# A minibinder against the sheet of a MepB family protein

The starting design is a 64-residue minibinder that lays its strands and their connecting loops against a MepB family protein from Arenibacter.

Target sequence: MPIDTCDLYITKLEMEKEGQTYEACSYELGTLKVRARRSKITPKKCGQFVTVWKRDENGQTTPFKDSDSIDLLVITSCQGSLLGQFIFPKSILVEKGIIASSKNRGKRGFRVYPPWSKPMNKTAQSTQRWQKNYFIYSEK

Starting design: RERTEELERFGLKIIEHYDEDDREKSVDIVNKYGNSMVIRLDKKGKVEEVFFVDKDGNRKLDKR

Here is the predicted structure of the unmutated complex.
Amino acid sequence: MPIDTCDLYITKLEMEKEGQTYEACSYELGTLKVRARRSKITPKKCGQFVTVWKRDENGQTTPFKDSDSIDLLVITSCQGSLLGQFIFPKSILVEKGIIASSKNRGKRGFRVYPPWSKPMNKTAQSTQRWQKNYFIYSEK
Amino acid sequence: RERTEELERFGLKIIEHYDEDDREKSVDIVNKYGNSMVIRLDKKGKVEEVFFVDKDGNRKLDKR
Repeated sequence: MPIDTCDLYITKLEMEKEGQTYEACSYELGTLKVRARRSKITPKKCGQFVTVWKRDENGQTTPFKDSDSIDLLVITSCQGSLLGQFIFPKSILVEKGIIASSKNRGKRGFRVYPPWSKPMNKTAQSTQRWQKNYFIYSEK
Repeated sequence: RERTEELERFGLKIIEHYDEDDREKSVDIVNKYGNSMVIRLDKKGKVEEVFFVDKDGNRKLDKR
């Protein structure tokens, strides 16, 4: 199978933003600082998984913090011909306990539920419901 | 005043709106169907609100 053009484009876009090393998955929308990720389909679970960690000074993975220089987390999700972007402001990620704050330790990864997915349990449905407010369809 | 970018490979148009002091007010992300996600900024340049506008210009209700 040829490489998925969605995956190839995302990698190239990240590289084209650089004048730096592997932090090339950061860019700007207007004046807003963006960290970009691609979610992945995983076996046996609805929705997709995305990592949202960074490395600390000891090389260990750690969640992003409210104090980090990030305004938006952009997550590209695709499945077959379906493609779209979650565009999460830092504030909702802090509220939902994904980004660490005084109230939450944060997470190294979480599940996203694009509108085309059909979660069956109430927790996943509730998660999809708030996430839909930050999702826009795009196309290849 | 506004500035427009095209993300042709994703079929997205990015429209940046600035006020009379050249401070960014919002970033609109428009797909090919005419639906927009609007990211509104406060005077400090932080995200204040995110909402949708449909192809007819009607704002969708915010769940917050």

All structures and binding outcomes here come from computation, not from experiment.

In the middle of the interface, binder Ile29, Met37 and Ile39 cover a nonpolar patch that includes target Leu72, Ile87 and Ile136. Binder Phe10 and Asn31 hydrogen-bond to the backbone near the target's C-terminus, while binder Glu16 and Glu24 reach the target's Gly30–Thr31 loop.

## The first strands and the middle of the sheet

Trial 1 makes the substitution F10R in the starting design and is predicted to impair binding sharply. This binder loop position keeps its backbone hydrogen bond to target Glu139, and the arginine adds contact with target Thr76 and Gln85. It also lies near binder Arg38, so charge repulsion may contribute. The binder shifts, and its Glu24 loses hold of target Gly30 and Thr31.

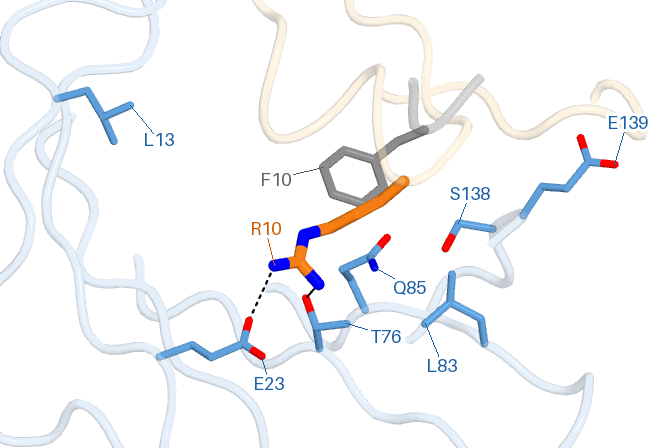
F10R, with the old side chain in gray, the new one in orange and target residues, including Thr76, Gln85 and Glu139, in blue. Here and below, any dashes link polar atoms that lie close in one sampled model; the description keeps to bonds found in a majority of the models.

Trial 2, L12S+M37F, is also predicted to impair binding greatly. On binder strand 2, Leu12 rests against target Ser138, whereas serine meets target Tyr9. On strand 4, Phe37 keeps methionine's contacts with target Ile87 and Tyr134 but not Phe135 or Ile136. The binder moves, breaking the backbone bond from its Phe10 to target Glu139. Either substitution could be responsible.

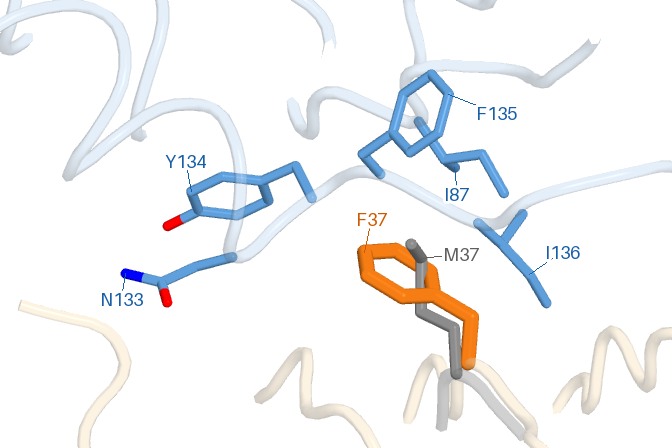
M37F beside target Ile87, Tyr134, Phe135 and Ile136.

In trial 3, D28N is predicted to impair binding severely. Binder Asp28, on strand 3, has no consistent contact with the target, yet the variant cannot be placed reliably. The contacts do not explain this result.

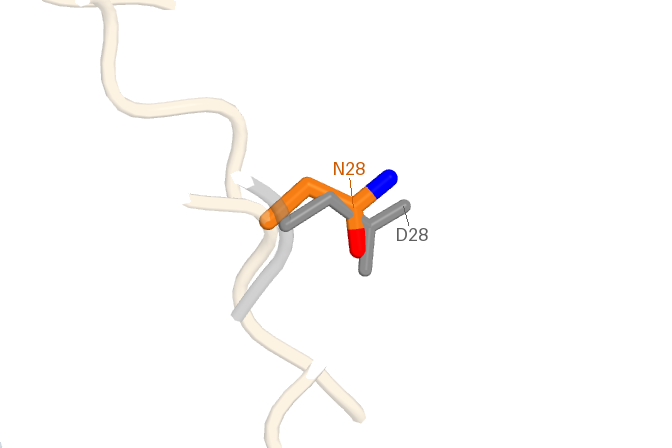
D28N, with no target residue near enough to be drawn.

Trial 4 combines R9K+F10M, and predicted binding is much impaired. Binder Arg9, on strand 1, lies against target Tyr9, while lysine only grazes target Glu139. Binder Met10 takes over the tyrosine contact and keeps the backbone bond to Glu139. The binder nevertheless settles differently, and its Glu16 and Glu24 lose their hydrogen bonds to the target loop's backbone, which may account for the cost.

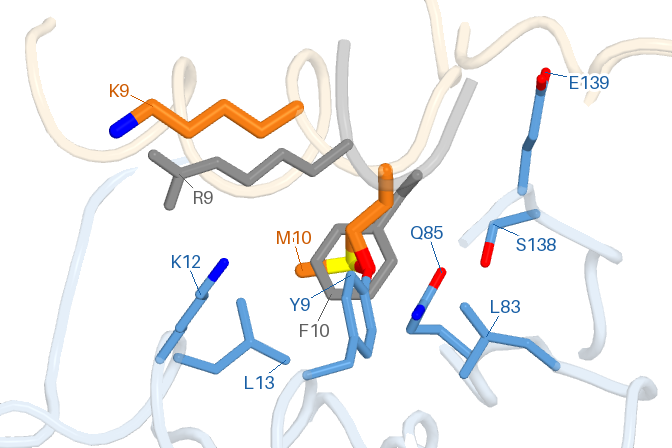
R9K+F10M near target Tyr9, Gln85 and Glu139.

Trial 5, R9F+E16L, is predicted to improve binding. Binder Phe9 retains the contact with target Tyr9 and adds target Cys6. On strand 2, Leu16 trades glutamate's hydrogen bond to the backbone of target Gly30 for contact with target Leu29. Both substitutions replace a charge with a nonpolar side chain beside largely nonpolar partners, and this trial alone cannot divide the credit. The pair is carried forward as the best design so far.

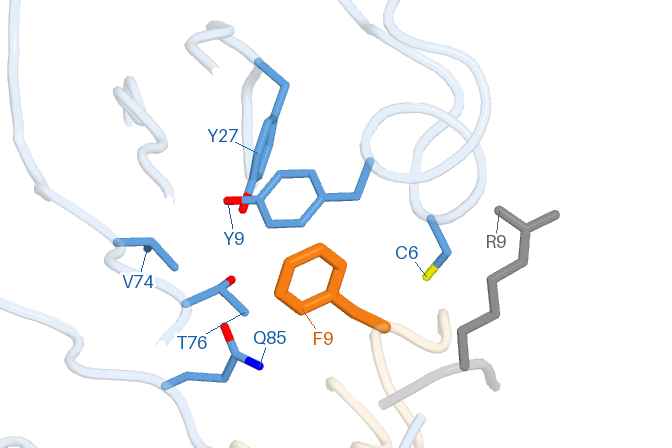
R9F among target Cys6, Tyr9 and Tyr27, with the old binder laid onto the new pose.

With E24M+M37A, trial 6 is predicted to impair binding heavily relative to that design. Binder Met24 touches target Gly30, Thr31 and Leu32 but cannot reproduce glutamate's hydrogen bonds to Thr31. Binder Ala37 scarcely reaches target Ile87 and Ile136, and leaves Tyr134 and Phe135 altogether. The binder slips and loses its backbone bonds to target Glu139. A gap under the short alanine is a plausible cause, though it is not tested alone.

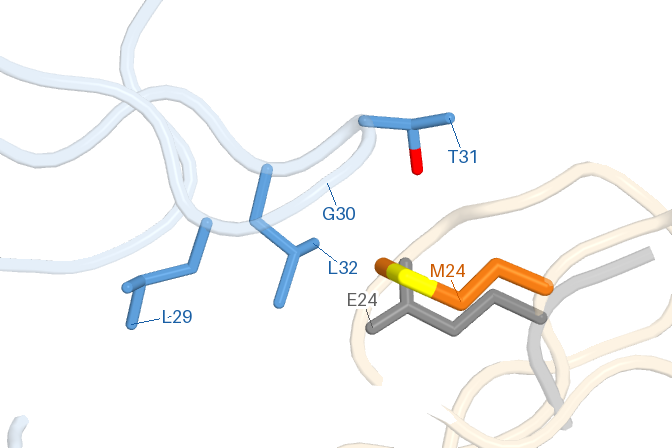
E24M against target Leu29, Gly30, Thr31 and Leu32.

## Binder strands 1 and 2

Trial 7 introduces F9H+R64M, which is predicted to impair binding. The more polar His9 leaves target Cys6 and Tyr9 to hydrogen-bond with target Asp7, and binder Gly11 loses its backbone bond to target Glu139. At the binder's C-terminus, residue 64 merely exchanges a faint contact with target Tyr134 for one with Asn133. The visible changes centre on position 9, but the lost Arg64 may matter too.

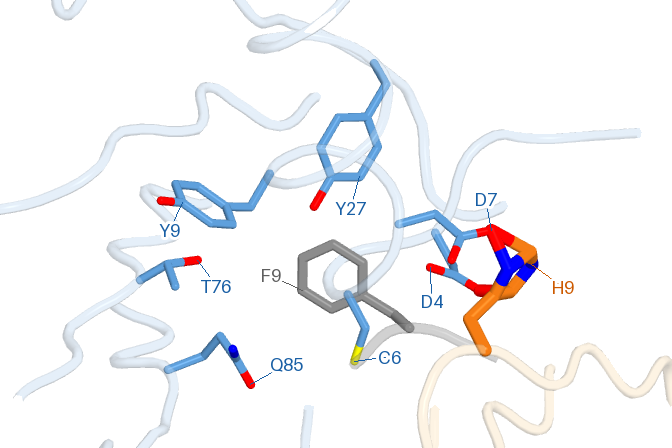
F9H with target Cys6, Asp7 and Tyr9.

Trial 8, F9R, leaves predicted binding about the same. Arginine lies against target Tyr27 instead of Cys6 and Tyr9, and binder Phe10 loses its backbone bond to target Glu139. This variant differs from the start only by E16L, which suggests that Leu16 supplies most of the gain in trial 5. The best design so far keeps Phe9.

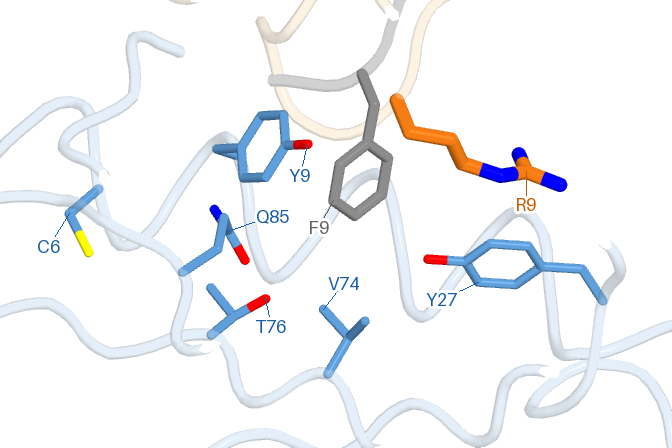
F9R near target Cys6, Tyr9 and Tyr27.

F9P+L12E, in trial 9, is predicted to impair binding drastically. Beforehand, binder Phe9 touches target Cys6 and Tyr9, and binder Leu12 touches target Ile136 and Ser138. Afterwards there is no dependable model of the complex. Proline lacks the backbone NH used in strand pairing, and glutamate would bring a charge beside Ile136, so either could be disruptive.

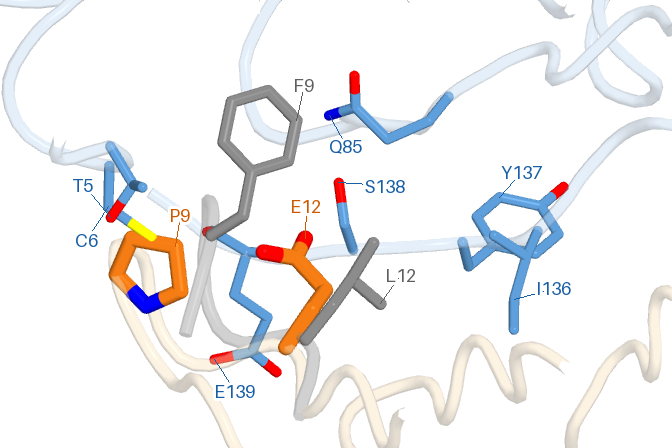
F9P+L12E laid onto the earlier design's pose, near target Cys6, Ile136 and Ser138.

Trial 10 pairs L12T+L16E, and predicted binding is again greatly impaired. The variant's placement is too uncertain to say what replaces the contacts of binder Leu12 with target Ile136 and Ser138, or of binder Leu16 with target Leu29. Making both strand 2 positions more polar probably removes useful hydrophobic surface.

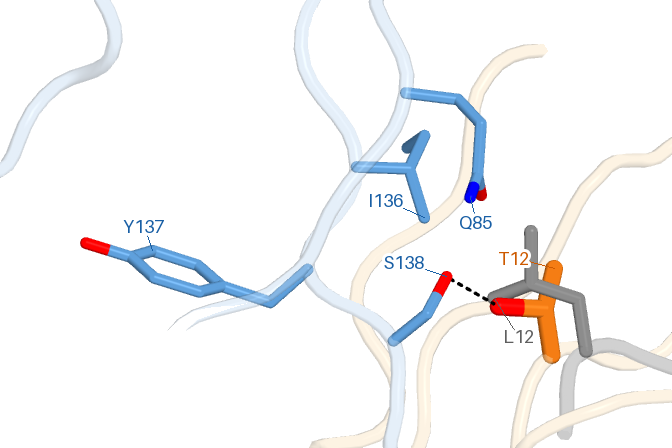
L12T beside target Gln85, Ile136, Tyr137 and Ser138.

In trial 11, F9Y is predicted to improve binding. The ring moves from target Cys6 and Tyr9 to target Tyr27, Val74 and Gln85, and gains a hydrogen bond to Tyr27. Tyrosine seems to suit this partly polar site by offering both a ring and a hydroxyl, whereas arginine reaches Tyr27 without that bond and histidine bonds elsewhere. The gain comes despite binder Gly11 losing its backbone bond to target Glu139. Binder Tyr9 joins Leu16 in the best design so far.

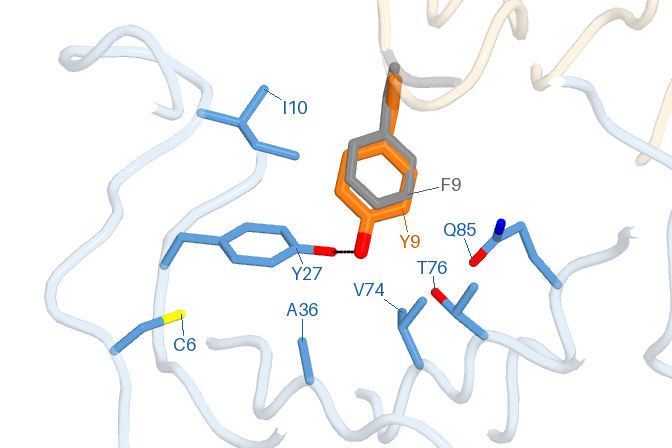
F9Y among target Tyr27, Val74 and Gln85.

## Around target Ile87, Tyr134 and Ile136

Trial 12, I29M+L41Y, is predicted to impair binding strongly. On binder strand 3, Met29 keeps target Ile87 but loses Ile136, while Tyr41 on strand 4 meets target Leu32 as leucine does. Farther away, binder Tyr9 parts from target Gln85, binder Leu16 leaves target Leu29, and the backbone bond of binder Phe10 switches from target Glu139 to Ser138. The new shapes may disturb how the sheets fit together.

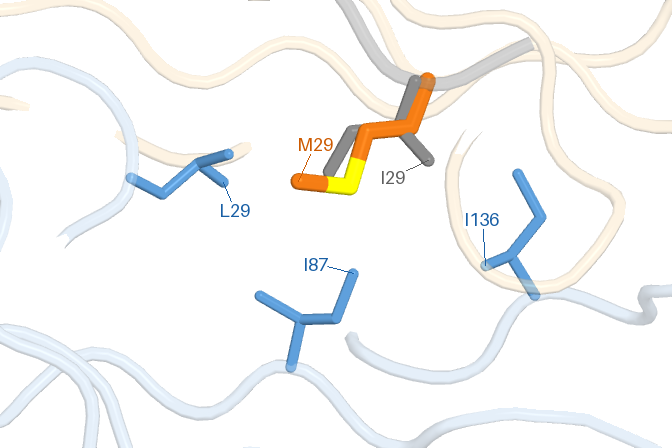
I29M with target Leu29, Ile87 and Ile136.

Trial 13 makes M37W alone, and the prediction is a large impairment of binding. Tryptophan gains target Asn133 and a hydrogen bond to the backbone of target Phe135, but gives up Ile87. Its binder neighbours also lose partners: Ile29 leaves target Ile136, and Phe52 leaves target Asn133 and Phe135. The rigid ring appears to crowd a space that flexible methionine can share.

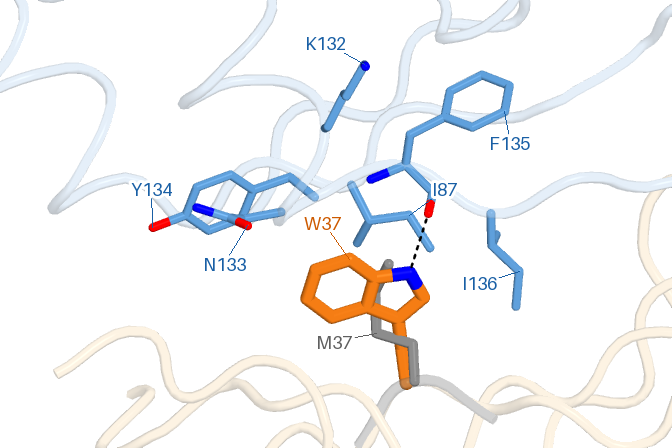
M37W beside target Ile87 and the stretch from Lys132 to Ile136.

For trial 14, L12M+R64M is predicted to impair binding substantially. Binder Met12 touches the same target residues as leucine, namely Gln85, Ile136 and Ser138. Binder Met64 loses arginine's glancing contacts with target Arg129 and Asn133, and binder Ile14 separates from target Leu29. These modest changes do not readily explain so large an effect.

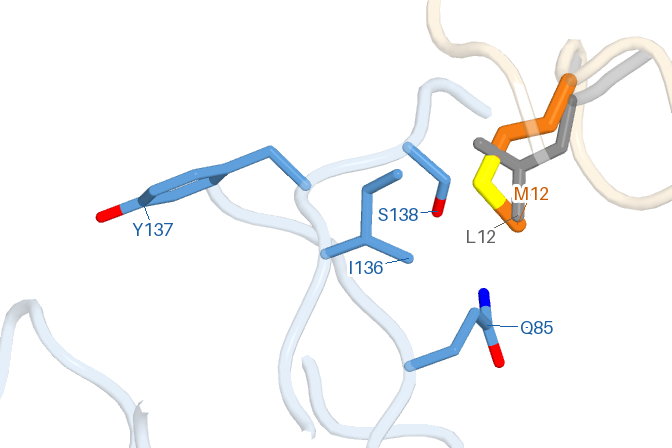
L12M near target Gln85, Ile136 and Ser138.

V50W, on binder strand 5, is predicted to impair binding sharply in trial 15. Tryptophan keeps valine's contacts with target Pro89 and Tyr134 and adds a hydrogen bond to Tyr134. However, binder Ile29 and Met37 both lose target Ile136, and Met37 also loses target Phe135. As with M37W, extra bulk seems to gain a local bond at the expense of central packing.

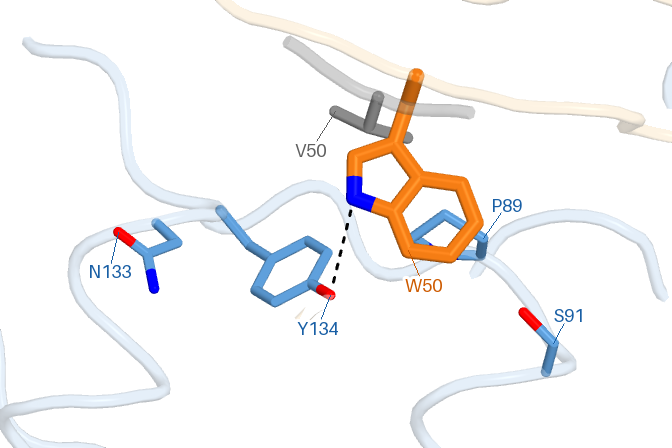
V50W against target Pro89 and Tyr134.

## The target's Gly30 loop and last strand

Trial 16, E24F+I39M, is predicted to leave binding essentially unchanged. Binder Phe24 gives up glutamate's hydrogen bonds to target Thr31 and spreads along target Leu29 through Leu32. On strand 4, Met39 keeps target Leu72 and adds Ile87. Binder Lys46 also forms a salt bridge with target Asp71, and binder Val47 reaches target Leu32. The added contacts may simply offset the lost bonds. Neither substitution is carried forward.

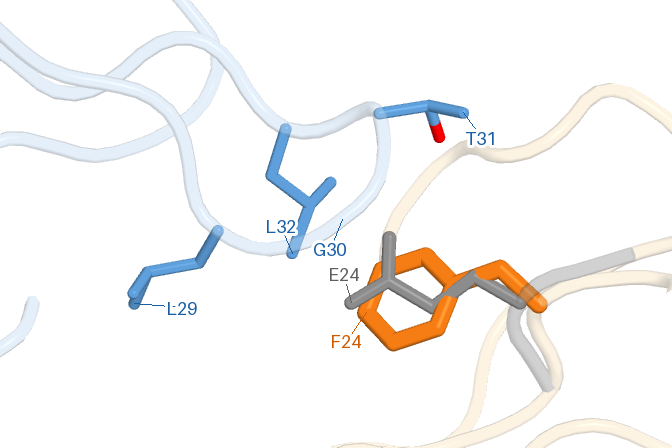
E24F along target Leu29, Gly30, Thr31 and Leu32.

Trial 17 makes N31M on binder strand 3 and is predicted to impair binding greatly. Asparagine touches target Ile136 and hydrogen-bonds to the backbone of target Tyr137. Methionine has no amide for that bond and turns to target Ile87 and Tyr134. The binder shifts, its Tyr9 leaving target Val74 and Gln85 for Leu29, and its Phe10 leaving target Thr76 for Tyr27. Asn31 probably helps fix the alignment of the two proteins.

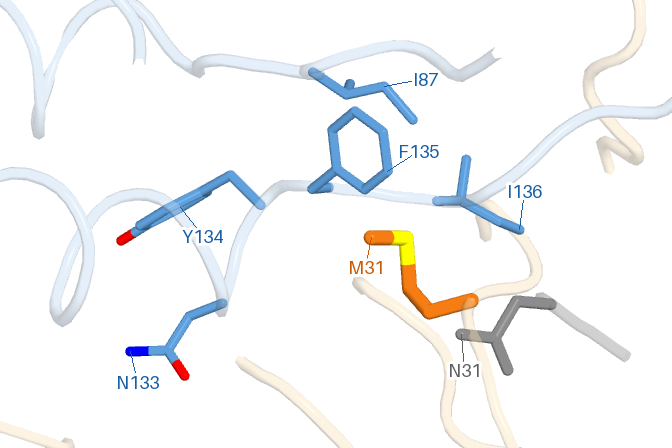
N31M near target Ile87, Tyr134 and Ile136, with the old binder laid onto the new pose.

## The interface as a whole

The best design overall is that of trial 11. It differs from the start by R9Y+E16L, which together are predicted to improve binding greatly.

Final design: RERTEELEYFGLKIILHYDEDDREKSVDIVNKYGNSMVIRLDKKGKVEEVFFVDKDGNRKLDKR

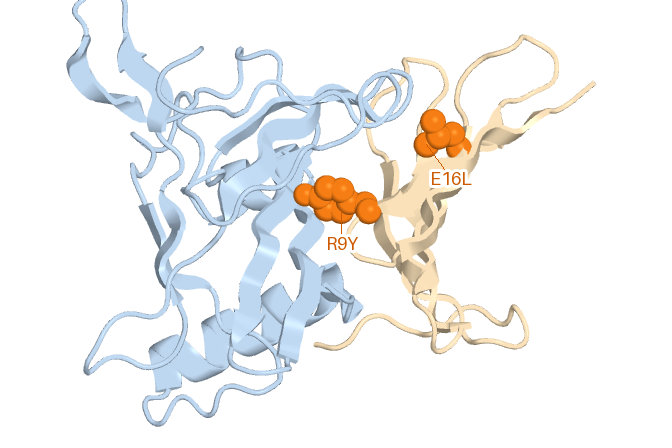
The final complex, with the target in pale blue, the binder in pale orange and the R9Y+E16L side chains as orange spheres.

The predictions favor a closely fitted nonpolar centre: binder Ile29 and the flexible Met37 over target Ile87 and Ile136, Leu12 beside Ile136, and a small Val50 against target Pro89 and Tyr134. Around it, they favor leucine at binder position 16 to cover target Leu29, and tyrosine at position 9 to lie against and hydrogen-bond with target Tyr27. They also favor keeping binder Phe10 and the amide of Asn31, which bond to the backbone near the target's C-terminus. Binder positions 24 and 39 show some latitude, accepting phenylalanine and methionine when changed together.

The predictions argue against tryptophan at binder position 37 or 50, arginine at 10, methionine at 31 and asparagine in place of Asp28. Every variant that replaces Leu12 also fares poorly, although each carries a second substitution. On this target, a new contact is best judged by whether the neighbouring contacts survive it.